# Design review: a minibinder for a bacterial DUF6572 domain-containing protein

The starting design was a 65-residue minibinder that rested its first strand and first helix against the target, a bacterial DUF6572 domain-containing protein. All structures and binding outcomes here were computed predictions, not laboratory measurements.

Starting design: NEEILMEYIIRVRWDEEKGKFNEGDLSTVEILAEALLSKGYKLPVEMYEDKEKGEYYIKIDVLPQ

Target, possibly one domain of the full protein: MSLDNTRIIDAVGIEAATGCTVLTITDHWDWEDEHTHLLALQEKLNSYFEFVESGQLAETRPGVSKGRVRINVVSRFPMPSVGRDLISKASDVARQIDIEVTTEHYAGSAPLQ

Here is the predicted structure of the unmutated complex.
């Protein structure tokens, strides 16, 4: 779950229009402890890279290993500059292995607060 | 009759000792669903079991508004 467990894939999706596999990281942490947050996010991104490169994704969805893979980070709280820097560096690394990294932020719906 | 834009699969682990699903896994479902609902999508949700593996999954289909 989320950044509490950096060794699991939170969600696996398929984008219908593109056939792209989307691996989602959910990030529900606030940024009061930036250091811990960055370490957890880095570790989770590395775990996702390993999931794809080791062949585990292909084993789970055999046909999808030939298509595009995107990692999407869905954040509950706005990402500070240090977080955006981490994502940018991770995106540069991911491109070398044909993985796209994207982020999105959601403002939160009323009832969860 | 509606076109599915995206389909997500989330594994939700059953905790035998506590007699409930893992709260973290359910929180992942809630976080993703909230993000998608904030964009205005319709989100039919289904839970299913892979009996061979003894694993539970939640499927979220993303439909246009």
């Amino acid at each position: 779950m989320s950044l509490d467990n950096t060794r699991i894939i939170d969600a696996v999706g398929i984008e219908a229009a593109t056939g792209c596999t989307v691996l989602t990281i959910t990030d529900h942490w606030d940024w009061e402890d930036e250091h811990t947050h960055l370490l957890a996010l880095q570790e989770k991104l590395n775990s996702y890279f390993e999931f794809v490169e080791s062949g585990q994704l292909a084993e789970t969805r055999p046909g999808v290993s030939k298509g595009r893979v995107r990692i999407n980070v869905v954040s509950r709280f706005p990402m500070p500059s240090v977080g955006r820097d981490l994502i940018s560096k991770a995106s540069d690394v991911a491109r070398q292995i044909d993985i796209e990294v994207t982020t999105e932020h959601y403002a939160g719906s009323a009832p969860l607060q | 009759n509606e076109e599915i834009l995206m389909e997500y699969i989330i594994r939700v682990r059953w905790d035998e000792e506590k007699g409930k699903f893992n709260e973290g896994d359910l929180s992942t479902v809630e976080i993703l669903a909230e993000a998608l609902l904030s964009k205005g999508y319709k989100l039919p949700v289904e839970m299913y079991e892979d009996k061979e593996k003894g694993e539970y999954y939640i499927k979220i289909d993303v439909l246009p508004q």

The binder's strand paired with a target strand, with backbone hydrogen bonds running from binder L5, E7 and I9 to target A16, I14 and V12, respectively. Along the same strand, binder M6 lay against target G13, I14, E15 and V22, binder Y8 against target G13, and binder I10 against target A11.

On the helix, binder T28 met target D10 and T26, and binder I31 met target T26, H28 and Y106. Binder E34 and A35 also leaned on target Y106, and binder K39 formed a salt bridge with target E104.

Each variant made one substitution in the binder and was compared with the baseline, meaning the best design up to that point.

## 1. L32Y

Binder L32, on the helix, only grazed target A11 and T24. Changing it to tyrosine was predicted to be severely damaging, and leucine stayed. The variant could not be placed on the target with confidence, so its contacts were unknown. One possibility is that the space between the helix and the target's strands could not accommodate a large ring with a polar hydroxyl.

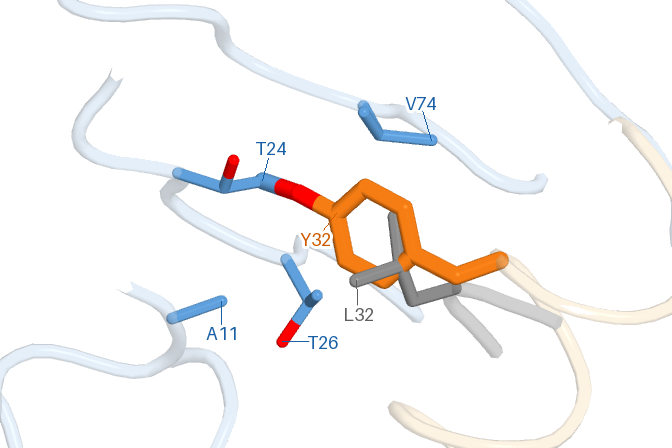
L32Y is shown with the old side chain in gray, the new one in orange, and target A11, T24, T26 and V74 in blue. The close-ups each come from a single predicted structure, whose polar contacts are dashed; a bond that most other predictions lack is treated as absent in the text.

## 2. M6H

Histidine replaced binder M6, the strand residue lying across target G13, I14, E15 and V22. The substitution was predicted to be highly damaging and was dropped. No reliable arrangement of the complex emerged. A flexible, nonpolar methionine could plausibly mould itself to this patch in a way that a rigid, polar ring could not.

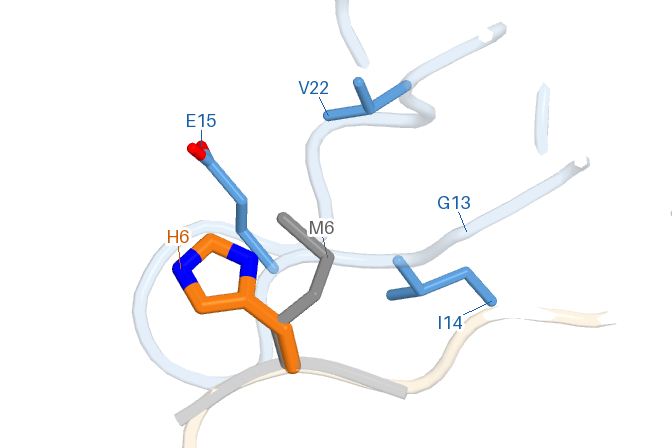
M6H is shown beside target G13, I14, E15 and V22.

## 3. K39P

K39P put proline in place of the helix lysine that paired with target E104. This was predicted to be damaging, leaving the baseline unchanged. Proline made no lasting contact with the target. The lost salt bridge was a likely cause, although proline, which lacks a backbone amide hydrogen, may also have disturbed the helix.

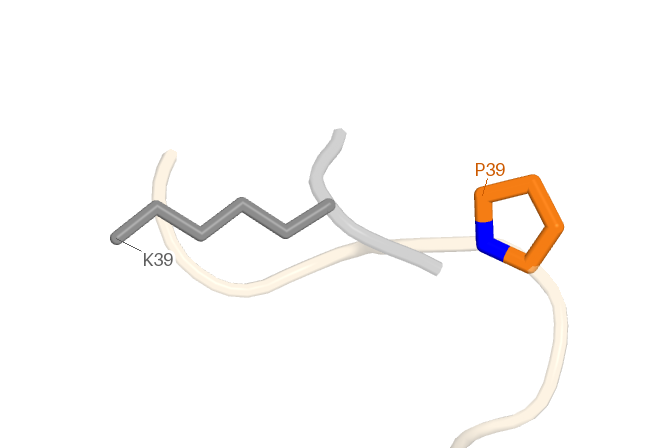
K39P is shown with the old binder laid onto the new pose and no target residue near enough to draw.

## 4. Y8F

Binder Y8 sat on the strand against target G13, and Y8F removed its hydroxyl. The change was predicted to be advantageous, and this variant became the baseline. F8 kept the contact with target G13 and added target V22, while binder M6 lost touch with target G13, I14 and V22. Glycine leaves room for a ring to lie over the backbone, and a wholly nonpolar ring probably suited the nearby valine better.

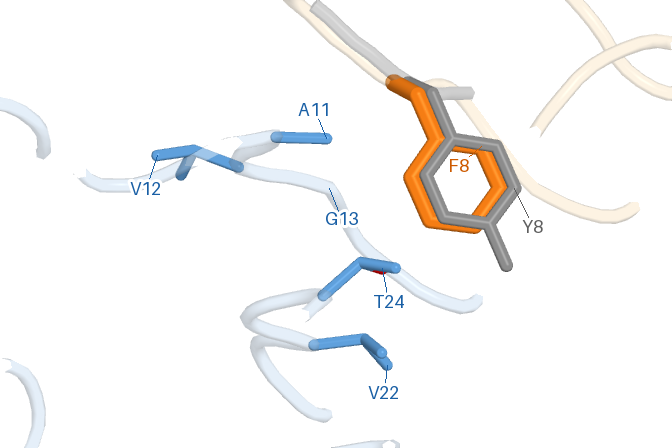
Y8F is shown with target A11, V12, G13, V22 and T24.

## 5. E7A

Binder E7, whose backbone was hydrogen-bonded to target I14, was shortened to alanine. The variant was set aside because the substitution was predicted to be damaging. The backbone bond survived, but on the helix, binder E34 lost contact with target Y106. The local contacts did not explain the result, though the glutamate's charge or length may have contributed something beyond strand pairing.

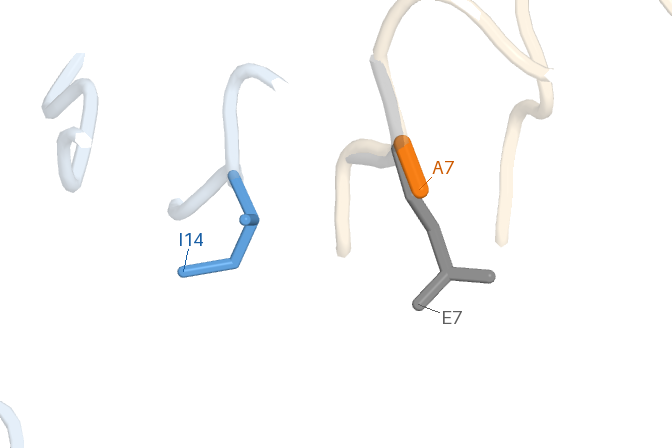
E7A is shown next to target I14.

## 6. A35R

Arginine replaced binder A35, a small helix residue resting against target Y106. This was predicted to be severely damaging, so alanine was retained.

R35 touched target V74, E104 and Y106 and made a salt bridge with that glutamate, while binder E7 gained a salt bridge with target R61. However, binder F8 lost target V22, and binder I31 lost target T26 and Y106. The long side chain probably shifted the binder out of its close fit, and the new charge pairs apparently could not make up for the lost nonpolar packing.

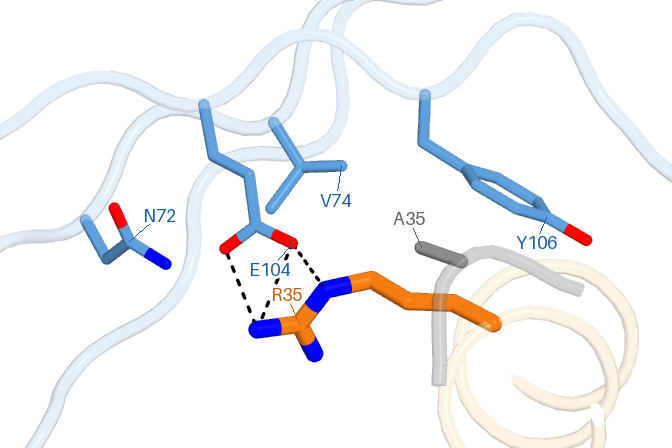
A35R is shown among target N72, V74, E104 and Y106.

## 7. E34R

In the baseline, binder E34 on the helix lay against target Y106 and S109 and hydrogen-bonded to the serine. Reversing its charge with arginine was predicted to be damaging, and the change was not kept. R34 touched only target Y106, which binder I31 no longer reached. Losing the serine interaction and loosening the packing around the tyrosine may both have mattered.

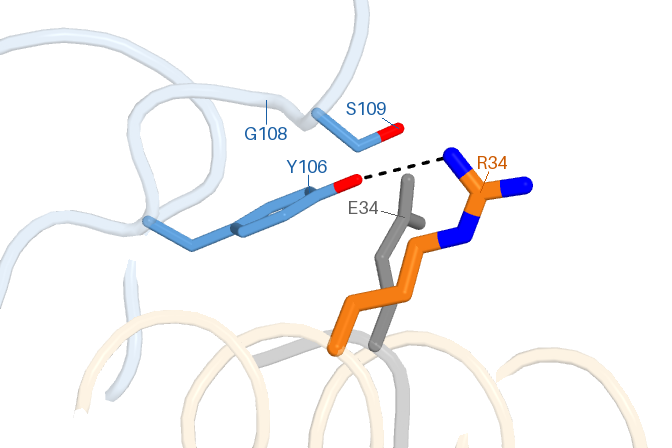
E34R is shown with target Y106, G108 and S109.

## 8. M6E

Glutamate replaced binder M6, which since Y8F had rested only against target E15. The prediction was that this would be highly damaging, and methionine remained. E6 still touched target E15, bringing like charges together, so repulsion was a likely contributor. Taken with M6H, the result suggested that this strand position preferred a nonpolar side chain.

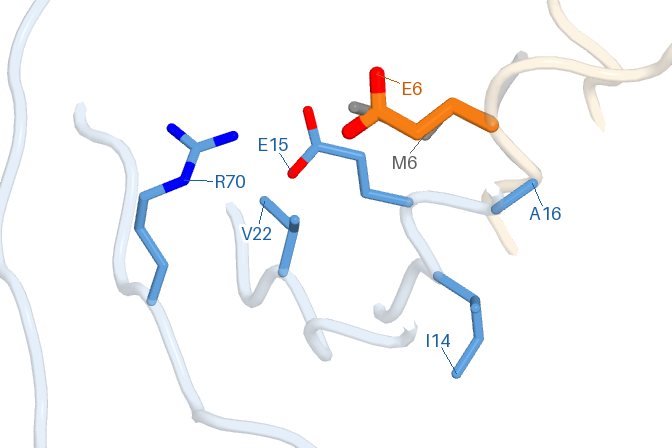
M6E is shown with target I14, E15, A16, V22 and R70.

## 9. R13K

Binder R13, in a loop, brushed target N5 and I8. Exchanging it for lysine was predicted to be tolerated, with essentially no change, and the baseline kept arginine. K13 preserved the positive charge but had no persistent target contact. The arginine's faint contacts therefore seemed to contribute little.

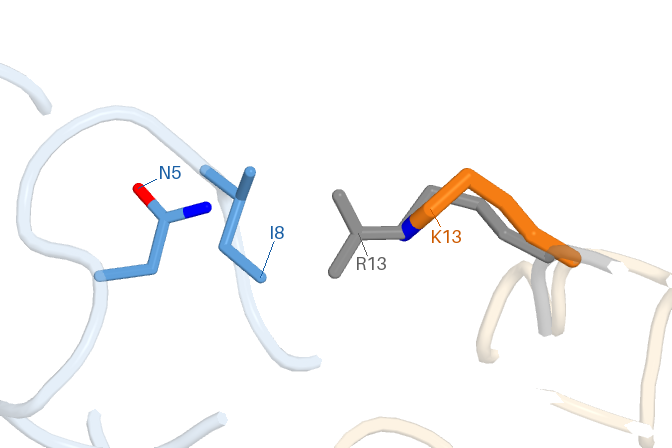
R13K is shown with target N5 and I8.

## 10. S27L

S27L placed leucine at a helix position where serine made only glancing contact with target M1. Predicted to be advantageous, it joined Y8F in the baseline. L27 settled against target H28, a loop residue. The larger nonpolar side chain probably reached a part of the histidine ring that serine was too short to cover, extending the helix's footprint.

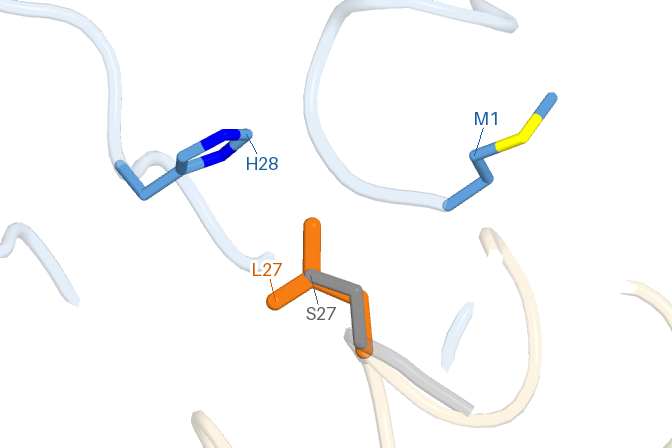
S27L is shown beside target M1 and H28.

## 11. E7R

Arginine took the place of binder E7, the strand residue paired through its backbone with target I14. The substitution was predicted to be damaging and was discarded. R7 kept the backbone bond, so the contacts offered no direct explanation. Both E7A and E7R removed a negative charge, which may have been useful near target R61, although that salt bridge had appeared only in the A35R variant.

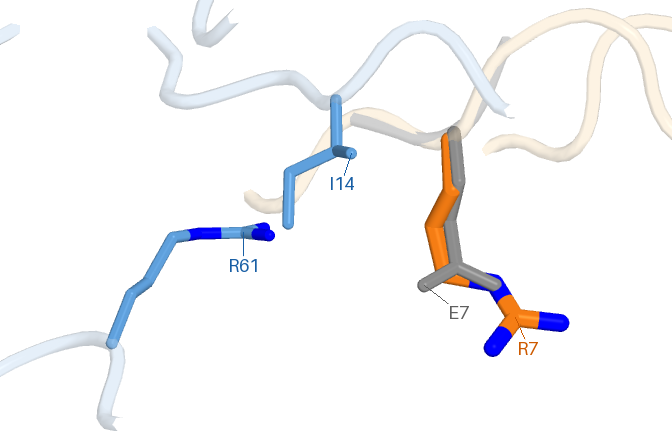
E7R is shown with target I14 and R61.

## 12. L5F

Binder L5, on the strand, shared a backbone hydrogen bond with target A16. Phenylalanine in its place was predicted to be damaging, and the baseline stood. F5 made the same bond, leaving the decline unexplained by contacts. The bulky ring may have been harder to accommodate at this end of the paired strands.

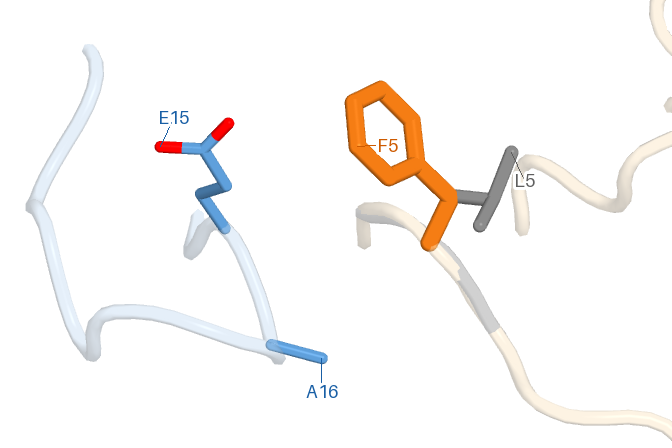
L5F is shown next to target E15 and A16.

## 13. L5V

The same binder leucine, with its backbone bond to target A16, was next changed to valine. This was predicted to be tolerated but brought no real gain, so it was not carried forward. V5 preserved the bond. Valine generally suits strands, and the comparison with L5F suggested that this position accepted a smaller aliphatic side chain more readily than a larger aromatic one.

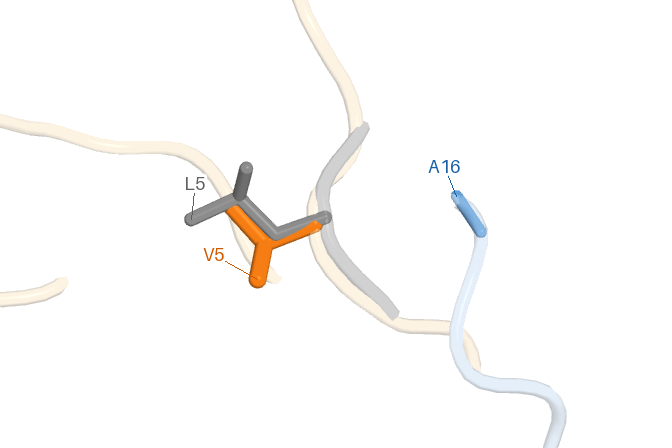
L5V is shown beside target A16.

## 14. L32V

Valine replaced binder L32, which by then lightly touched target A11, T24 and T26 from the helix. The exchange was predicted to be tolerated, leaving the variant about level with the baseline, which kept leucine. V32 made the same light contacts, although binder I31 lost target H28. Alongside L32Y, this suggested a site suited to modest nonpolar side chains, where light contact did not imply room for a ring.

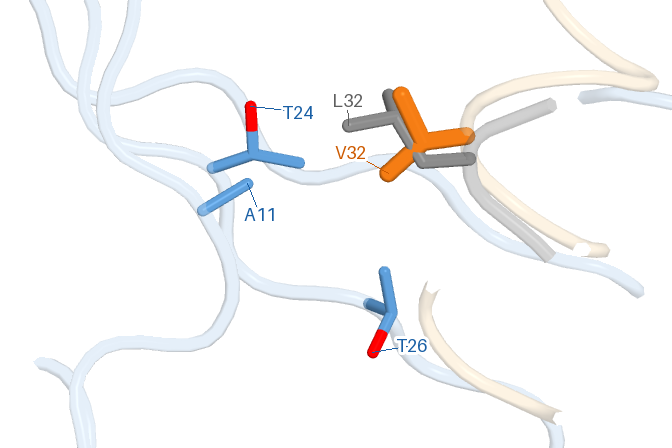
L32V is shown with target A11, T24 and T26.

## 15. E34P

Binder E34, resting against target Y106 in this baseline, was changed to proline. The effect was predicted to be damaging, and glutamate stayed. P34 still touched target Y106, binder I31 gained target R76, and binder S38 gained target Y106. The added contacts may have reflected a helix distorted by proline. Since E34R had also fared worse, losing the glutamate itself may have been part of the cost.

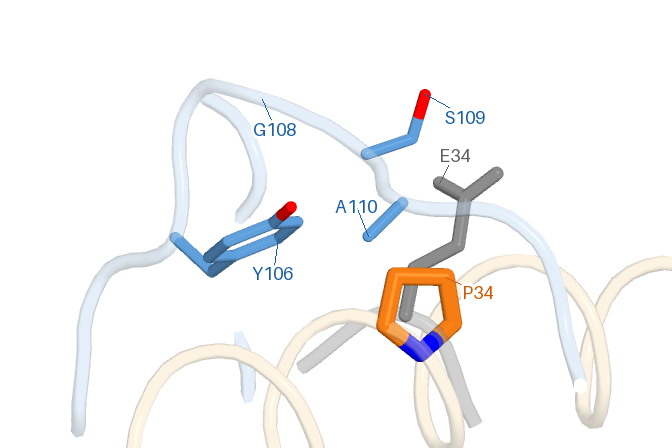
E34P is shown with target Y106, G108, S109 and A110.

## 16. R13D

R13D reversed the charge of the binder's loop arginine, which at this stage skimmed target M1, N5 and I8. It was predicted to be tolerated, making no appreciable difference, and was not adopted. D13 formed no stable contact with the target. With lysine and aspartate both neutral in effect, this position appeared peripheral to the interface.

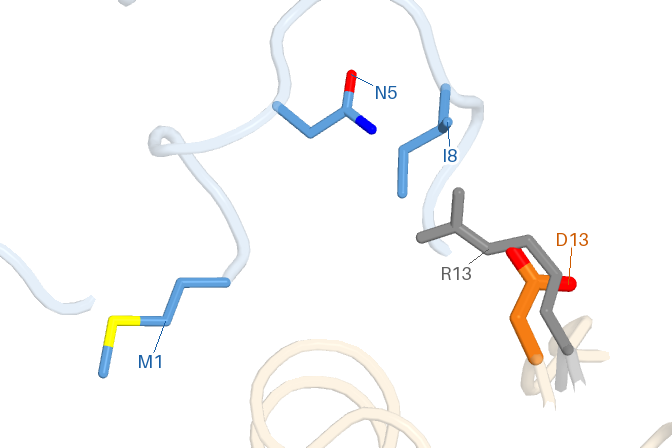
R13D is shown with target M1, N5 and I8.

## 17. T28V

Binder T28, on the helix, hydrogen-bonded to the backbone of target M1 and lay against target D10. T28V, which swapped its hydroxyl for a methyl group, was predicted to be advantageous and entered the baseline. V28 kept the contact with target D10 and gave up the hydrogen bond, so no new contact explained the gain. A bond to a possibly mobile chain end may have been worth little, while a similarly shaped nonpolar side chain may have been easier to bury.

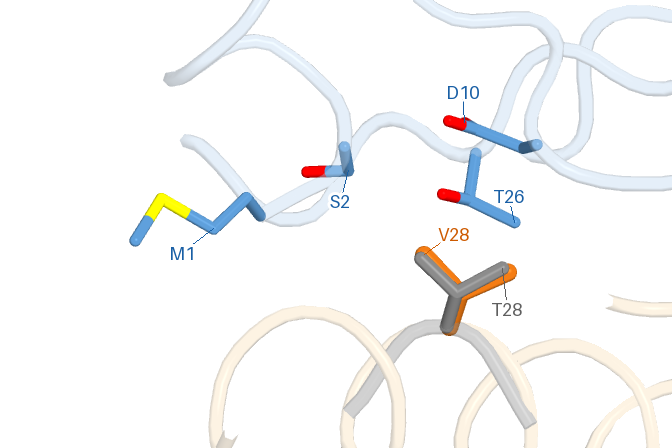
T28V is shown with target M1, S2, D10 and T26.

## The final design

The best design overall carried Y8F, S27L and T28V.

Final sequence: NEEILMEFIIRVRWDEEKGKFNEGDLLVVEILAEALLSKGYKLPVEMYEDKEKGEYYIKIDVLPQ

Together, these substitutions were predicted to be strongly advantageous over the start, and the interface was modelled with confidence. The strand pairing and the salt bridge from binder K39 to target E104 persisted. Binder M6 lay against target E15 and V22, and binder E34 against target Y106 and S109.

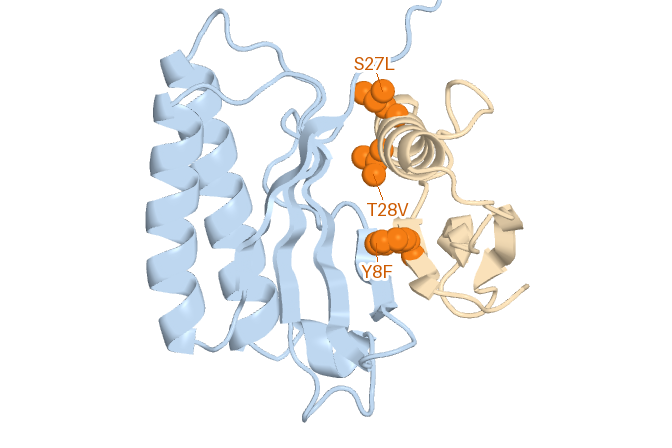
The whole final complex is shown with the target in pale blue, the binder in pale orange, and side chains that differ from the start as orange spheres.

## What this target wants from a binder

The predictions favored a strand paired through the backbone of binder positions 5, 7 and 9 with target A16, I14 and V12. Along it, they preferred flexible, nonpolar methionine at position 6 and phenylalanine at 8, over target G13 and V22. Side chains mattered even at backbone-bonded positions, with leucine or valine favored at 5 and glutamate at 7.

On the binder's helix, they favored leucine at 27 against target H28, valine at 28 against target D10, and a modest aliphatic residue at 32. Glutamate at 34 and a small alanine at 35 suited target Y106, and lysine at 39 complemented target E104. Binder I10 covered target A11, and binder I31 spanned target T26, H28 and Y106, but neither was varied. Binder loop position 13 accepted either charge.

The predictions disfavored histidine or glutamate at binder position 6, aromatic bulk at 5 and 32, arginine at 35, loss of the glutamates at 7 and 34, and proline at 34 or 39. Overall, they rewarded modest increases in nonpolar character that preserved the existing fit, and extra contacts alone did not ensure better predicted binding.